The site on translation initiation factor IF-1 from *Roseibacillus persicicus* posed a problem of mixed chemistry: arginines and lysines lay among acidic and small nonpolar residues, across strands, loops and a helical segment. The binder was a 120-residue nanobody.

Target sequence: MPTEPIVTTATVTEERDERTVYLALRNGKITLGHLAKAGLPLRPQLKPGAEVQVEMTSFDFEKARIVAVLKEAETNS

Starting nanobody: QVQLQESGGGSVQAGGSLRLSCVASGSTLGIYYMDWYRQAPGKQRELVAGISTGGVTQYGDFVKGRFTISRDNAKNTVYLQMDSLKPEDTAVYYCAAEYLDRDGSVNDYWGHGTQVTVSS

Here is the predicted structure of the unmutated complex.
Amino acid sequence: MPTEPIVTTATVTEERDERTVYLALRNGKITLGHLAKAGLPLRPQLKPGAEVQVEMTSFDFEKARIVAVLKEAETNS
Amino acid sequence: QVQLQESGGGSVQAGGSLRLSCVASGSTLGIYYMDWYRQAPGKQRELVAGISTGGVTQYGDFVKGRFTISRDNAKNTVYLQMDSLKPEDTAVYYCAAEYLDRDGSVNDYWGHGTQVTVSS
């Protein structure tokens, strides 16, 4: 029986492709962040340093679906 | 490989209701998100509703509480309950499944679409 989804925050560490980036979770674990088709408008904001909200499945903690951008990446200034 | 079968489309009078269903079959373990899109003639395909395997939902702005997406995990089926239908809801409605391969590649699967026609 599936449990409630895990919704948490992560930081983009590296861009990967049109639908994916690498994320660091709060504990430092690197996770593959992926976008649903409806989430593609977020893609331009997914730069290293951006903070995102993610949903993780109960079956695979190596992957997280990006649902929102919480803070855009900060540049040096 | 994933196959999607839509059902429940048809004709209804304005103010009426329809319930669409989409059954996913095949190699379904990699599906992490299923959604409904619609396309009217001459318009771009637009999101109606989506739901993750964890039950997190999203709706297009035009829905305004009139449609509800749900899923039956045991049957790999998603439903779209459409209430208070308007003539502008007339479109072909497509089910989609979003699949994440083991290597991290994201792939989309689409159904063939089901026609919804709302008469005034």

All structures and outcomes were computed, with each mutation's effect inferred from a modelled interface rather than measured. Numbering runs sequentially along each chain, not by an antibody scheme. Each candidate was built from and compared with the current lead, initially the starting nanobody.

## Candidate 1: E98D

Binder Glu98 in CDR3 formed a salt bridge with target Arg19, lay against Ala36 and Lys37, and hydrogen-bonded to the Lys37 backbone. E98D was predicted to strengthen binding and became the current lead. Asp98 kept these contacts and added a salt bridge to Lys37, suggesting that the shorter acid sat better between the positive charges.

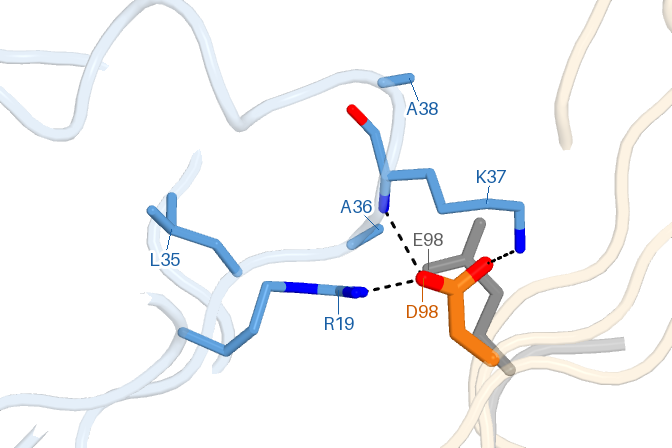
E98D near target Arg19 and Lys37, with the old side chain gray, the new one orange and target residues blue. The close-ups each come from a single predicted structure, whose polar contacts are dashed; only those that persist from model to model count as bonds in the text.

## Candidate 2: Y32R and G55T

Tyr32 in CDR1 rested against target His34, Leu35, Ala36 and Arg65, while Gly55 in CDR2 grazed target Glu55. The pair was predicted to be severely damaging. No reliable complex emerged. Replacing a ring with a positive charge near Arg65 may have contributed, but neither mutation was tested alone.

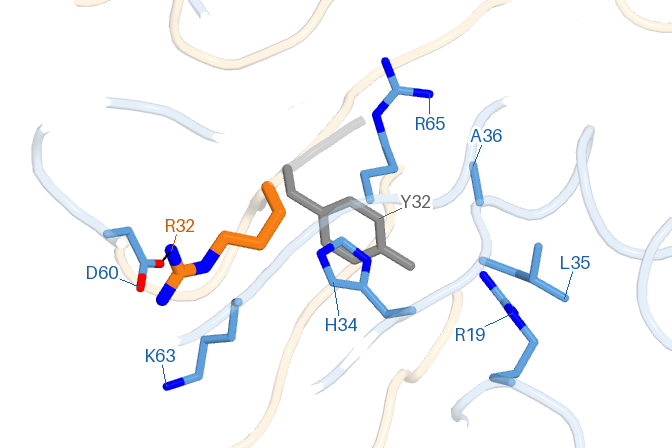
Y32R with target His34, Leu35, Ala36 and Arg65.

## Candidate 3: L100G

Leu100 in CDR3 lay against target His34 and Lys63. Its replacement by glycine ranked lower. Gly100 only brushed Lys63, and binder Tyr32 lost contact with target Leu35, probably reflecting the loss of supporting nonpolar bulk.

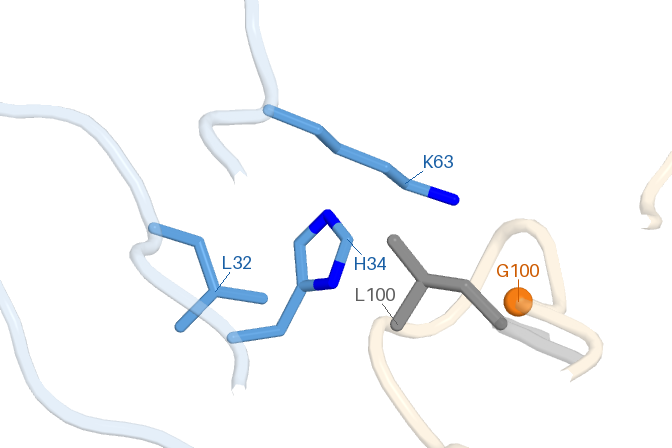
L100G with target Leu32, His34 and Lys63.

## Candidate 4: S52T and D98E

Ser52 in CDR2 hydrogen-bonded to target Glu55, and Asp98 bridged target Arg19 and Lys37. The predicted effect was strongly negative, leaving no dependable binding mode. Because Glu98 had supported an interface in the starting design, the branched Thr52 was the likelier cause of the collapse.

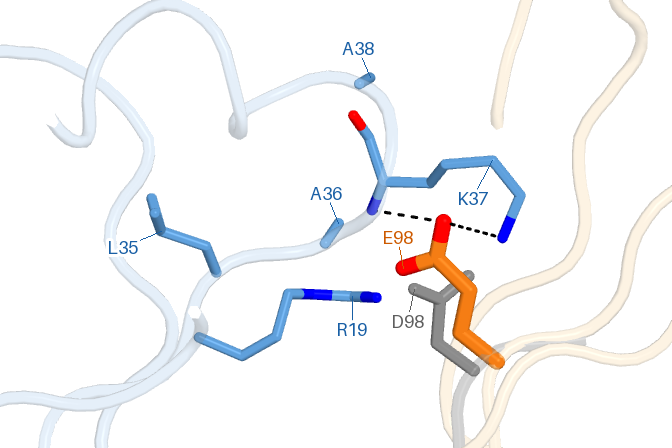
D98E with target Arg19, Ala36 and Lys37.

## Candidate 5: D35W and V106Q

Asp35 in CDR1 formed a salt bridge with target Lys37, and Val106 in CDR3 leaned on target Arg19. This candidate ranked far lower and could not be placed with confidence. Exchanging the acid for a bulky ring was one plausible cause, though Gln106 could also have mattered.

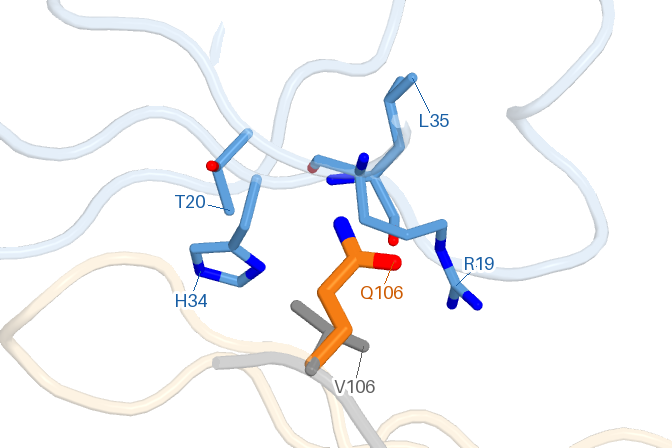
V106Q laid onto the earlier design's pose, near target Arg19 and Thr20.

## Candidate 6: L100S

Serine replaced binder Leu100, the neighbor of target His34 and Lys63. This was predicted to weaken binding. Ser100 hydrogen-bonded to Lys63, and binder Gln58 gained a hydrogen bond to the target Ala38 backbone, but these apparently did not compensate for leucine's packing.

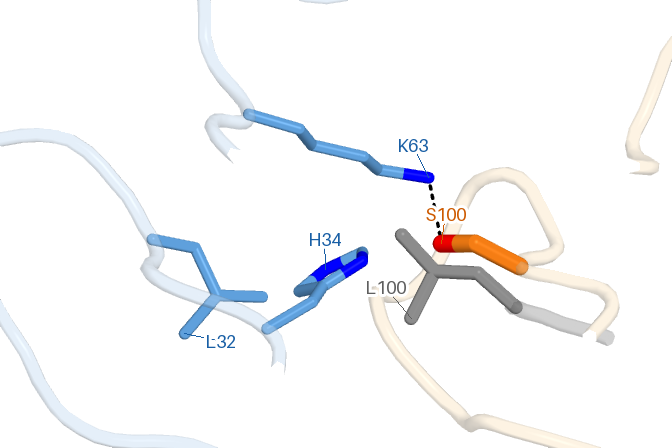
L100S with target Leu32, His34 and Lys63.

## Candidate 7: Q58L and D108S

Gln58 in CDR2 skimmed target Ala38, while Asp108 in CDR3 formed salt bridges with target Arg19 and Lys37. The predicted effect was negative. Leu58 remained peripheral, and Ser108 kept only a hydrogen bond to Arg19, making the lost charge the more plausible explanation.

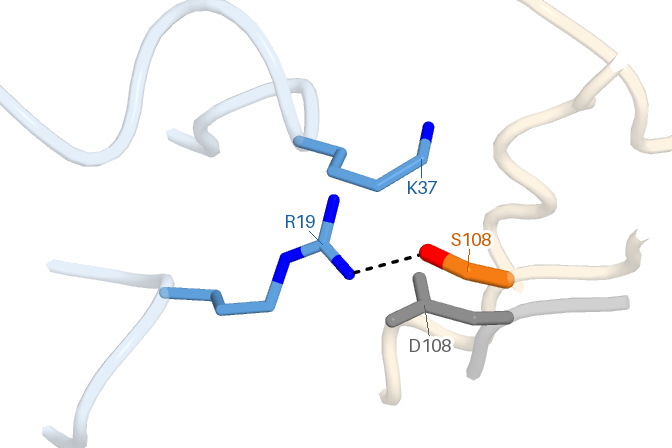
D108S with target Arg19 and Lys37.

## Candidate 8: A96L

Ala96 in CDR3 made only marginal contact with target Lys37. Enlarging it to leucine was predicted to be damaging. Leu96 pressed against Lys37, but binder Asp98 lost its packing there and binder Ala97 lost a backbone hydrogen bond to it, suggesting crowding.

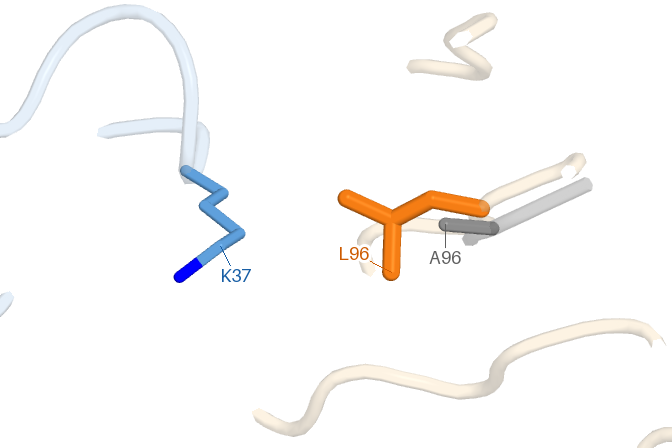
A96L beside target Lys37.

## Candidate 9: D35L and D108N

Binder Asp35 and Asp108 both paired with target Lys37, and Asp108 also paired with Arg19. Neutralizing both was predicted to weaken binding greatly. No convincing complex remained, consistent with a need for negative charge here, although the individual contributions were unresolved.

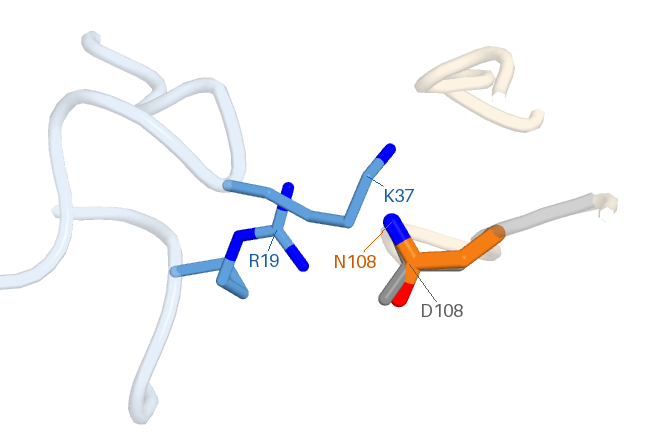
D108N laid onto the earlier design's pose, with target Arg19 and Lys37.

## Candidate 10: V56A and D98N

Val56 in CDR2 lay against target Glu55, and Asp98 engaged target Arg19 and Lys37. The candidate ranked far below the current lead, and its placement was uncertain. Asparagine resembles aspartate but cannot form salt bridges, a plausible cause that could not be separated from V56A.

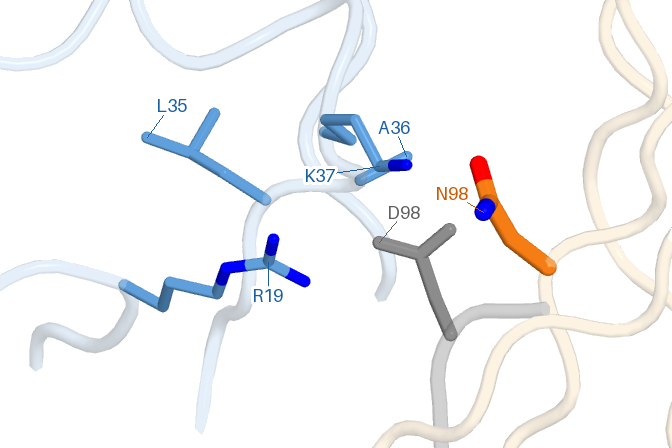
D98N with target Arg19, Ala36 and Lys37.

## Candidate 11: Y32F and G54P

Binder Tyr32 covered target His34, Leu35, Ala36 and Arg65 and hydrogen-bonded to the Leu35 backbone. Gly54 in CDR2 grazed target Thr3, Pro5 and Glu55. The pair was predicted to be advantageous and became the current lead. Phe32 kept the packing without the hydrogen bond, while Pro54 settled against Pro5 and Glu55, perhaps also stiffening CDR2. Either could have supplied the gain, which came although binder Ala97 lost its hydrogen bond and Asp108 its salt bridge to target Lys37.

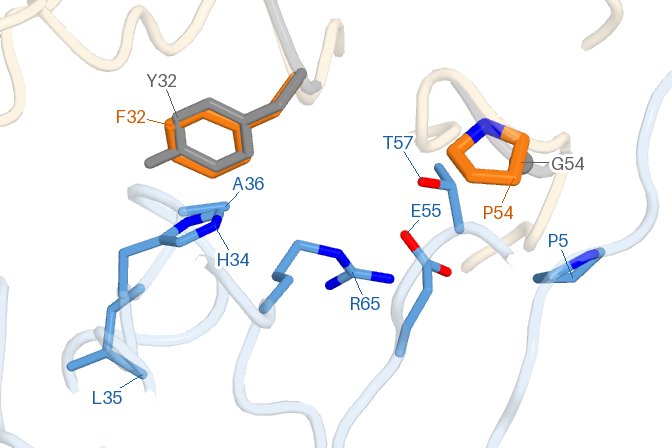
Y32F and G54P with target Pro5, His34, Leu35, Glu55 and Arg65.

## Candidate 12: V56S and Y99R

Binder Val56 now touched target Pro5 and Glu55, whereas Tyr99 in CDR3 had no consistent target contact. This candidate ranked higher and took over as the current lead. Ser56 hydrogen-bonded to Glu55, plausibly suiting the acid better than valine had. Arg99 made no persistent contact, but an indirect contribution remained possible.

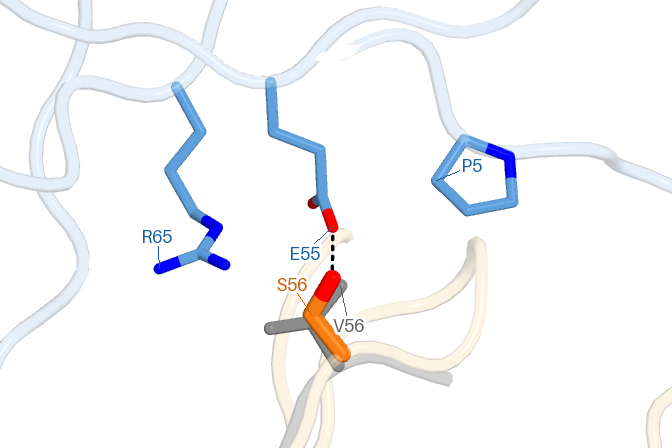
V56S with target Pro5, Glu55 and Arg65.

## Candidate 13: P54N and G104R

Binder Pro54 rested on target Pro5 and Glu55, and the backbone of Gly104 in CDR3 hydrogen-bonded to target Arg16. A large loss of binding was predicted, with no trustworthy arrangement of the chains. Losing proline's packing or bringing a positive charge near Arg16 could each have been responsible.

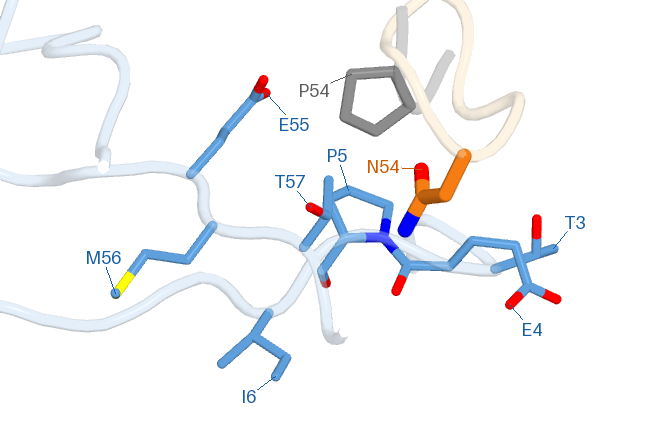
P54N with target Thr3, Pro5 and Glu55.

## Candidate 14: F32W and L100M

Binder Phe32 and Leu100 shared target His34, with Phe32 also covering Leu35, Ala36 and Arg65, and Leu100 touching Lys63. The predicted effect was strongly negative. Trp32 reached target Thr57 but left Leu35 and Ala36, while Met100 added target Leu32. Binder Asp98 lost packing with Lys37, and Gly104 its bond to Arg16, suggesting that the new shapes disturbed the surrounding fit.

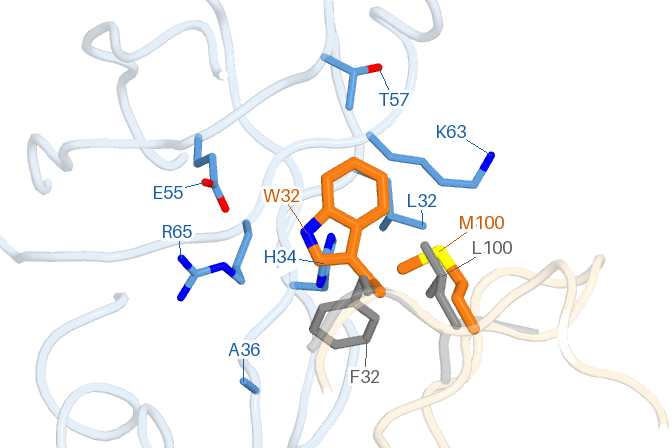
F32W and L100M with target Leu32, His34, Thr57, Lys63 and Arg65.

## Candidate 15: L29S and Q58E

Leu29 in CDR1 had no lasting target contact, and binder Gln58 skimmed target Ala38. The mutations were predicted to be tolerated, with essentially no change, so the current lead stayed. Ser29 remained uninvolved and Glu58 only brushed Ala38 and Arg65, as expected of peripheral positions.

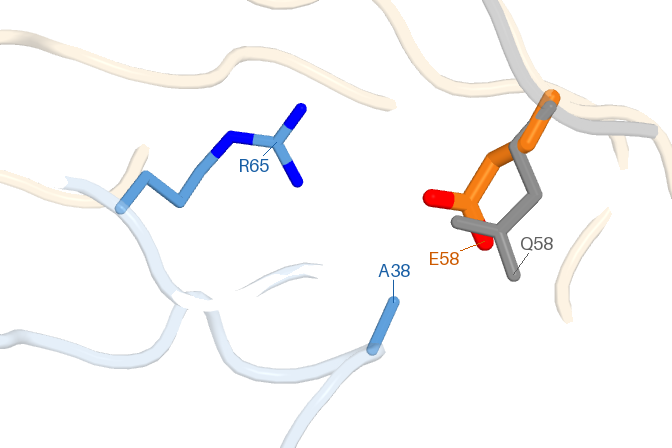
Q58E with target Ala38 and Arg65.

## Candidate 16: S52R and S56V

Binder Ser52 and Ser56 both hydrogen-bonded to target Glu55. Replacing them ranked far lower. Arg52 formed a salt bridge with Glu55 and touched target Val67, but approached the like-charged Arg65. The binder shifted, and Pro54 and Val56 lost their hold on the target. Since earlier leads had accommodated Val56, arginine's size and charge were the likelier problem.

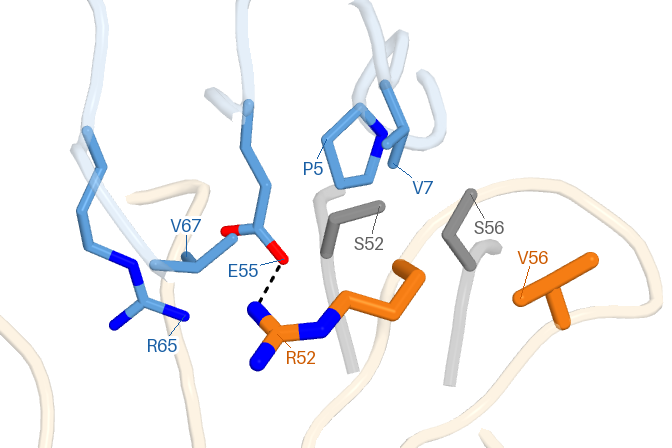
S52R and S56V with the old binder laid onto the new pose, near target Glu55, Arg65 and Val67.

## Candidate 17: Q58M and G104L

Binder Gln58 lay at the edge of target Ala38, and Gly104 bonded through its backbone to target Arg16. The predicted effect was neutral, and neither mutation was retained. Met58 stayed peripheral, while Leu104 kept the backbone bond and reached target Leu32. Binder Ser56 gained a hydrogen bond to target Arg65, but Leu100 left His34, so gains and losses may have cancelled.

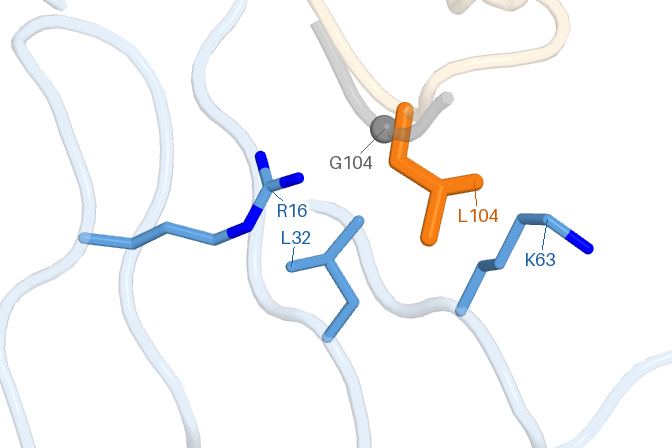
G104L with target Arg16, Leu32 and Lys63.

## What the predictions favored

Candidate 12 was the best design overall, carrying Y32F, G54P, V56S, E98D and Y99R. It ranked far above the starting nanobody and had a confidently predicted interface.

Final sequence: QVQLQESGGGSVQAGGSLRLSCVASGSTLGIFYMDWYRQAPGKQRELVAGISTPGSTQYGDFVKGRFTISRDNAKNTVYLQMDSLKPEDTAVYYCAADRLDRDGSVNDYWGHGTQVTVSS

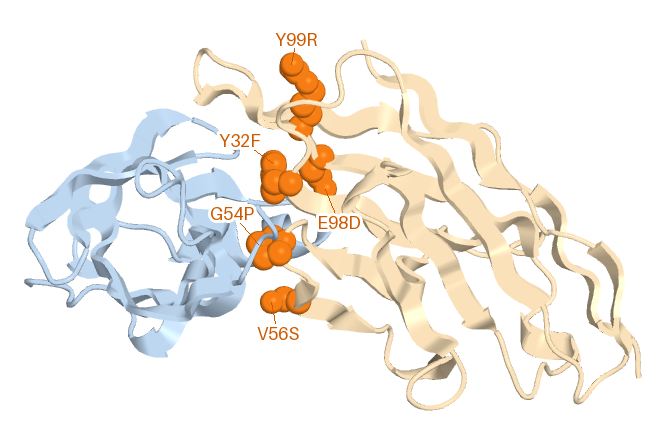
The final complex, with the target pale blue, the binder pale orange and side chains differing from the start as orange spheres.

The predictions favored acids facing target Arg19 and Lys37. Binder Asp98 had the clearest support, with Asp35 and Asp108 alongside it. Binder Tyr37 and Trp110 flanked Lys37, Val106 lay against Arg19, and the backbone at positions 103 and 104 held Arg16.

Around target His34, Ala36, Lys63 and Arg65, the favored design used aromatic Phe32 and Tyr33 and nonpolar Leu100. Near target Pro5 and Glu55, it used compact residues: Pro54 for packing, and Ser52 and Ser56 for hydrogen bonds. Binder positions 29 and 58 appeared permissive.

The predictions argued against enlarging Ala96 or shrinking Leu100. Less directly, because the mutations came in pairs, they also disfavored neutralizing the aspartates, enlarging Ser52, or placing arginine or tryptophan at binder position 32.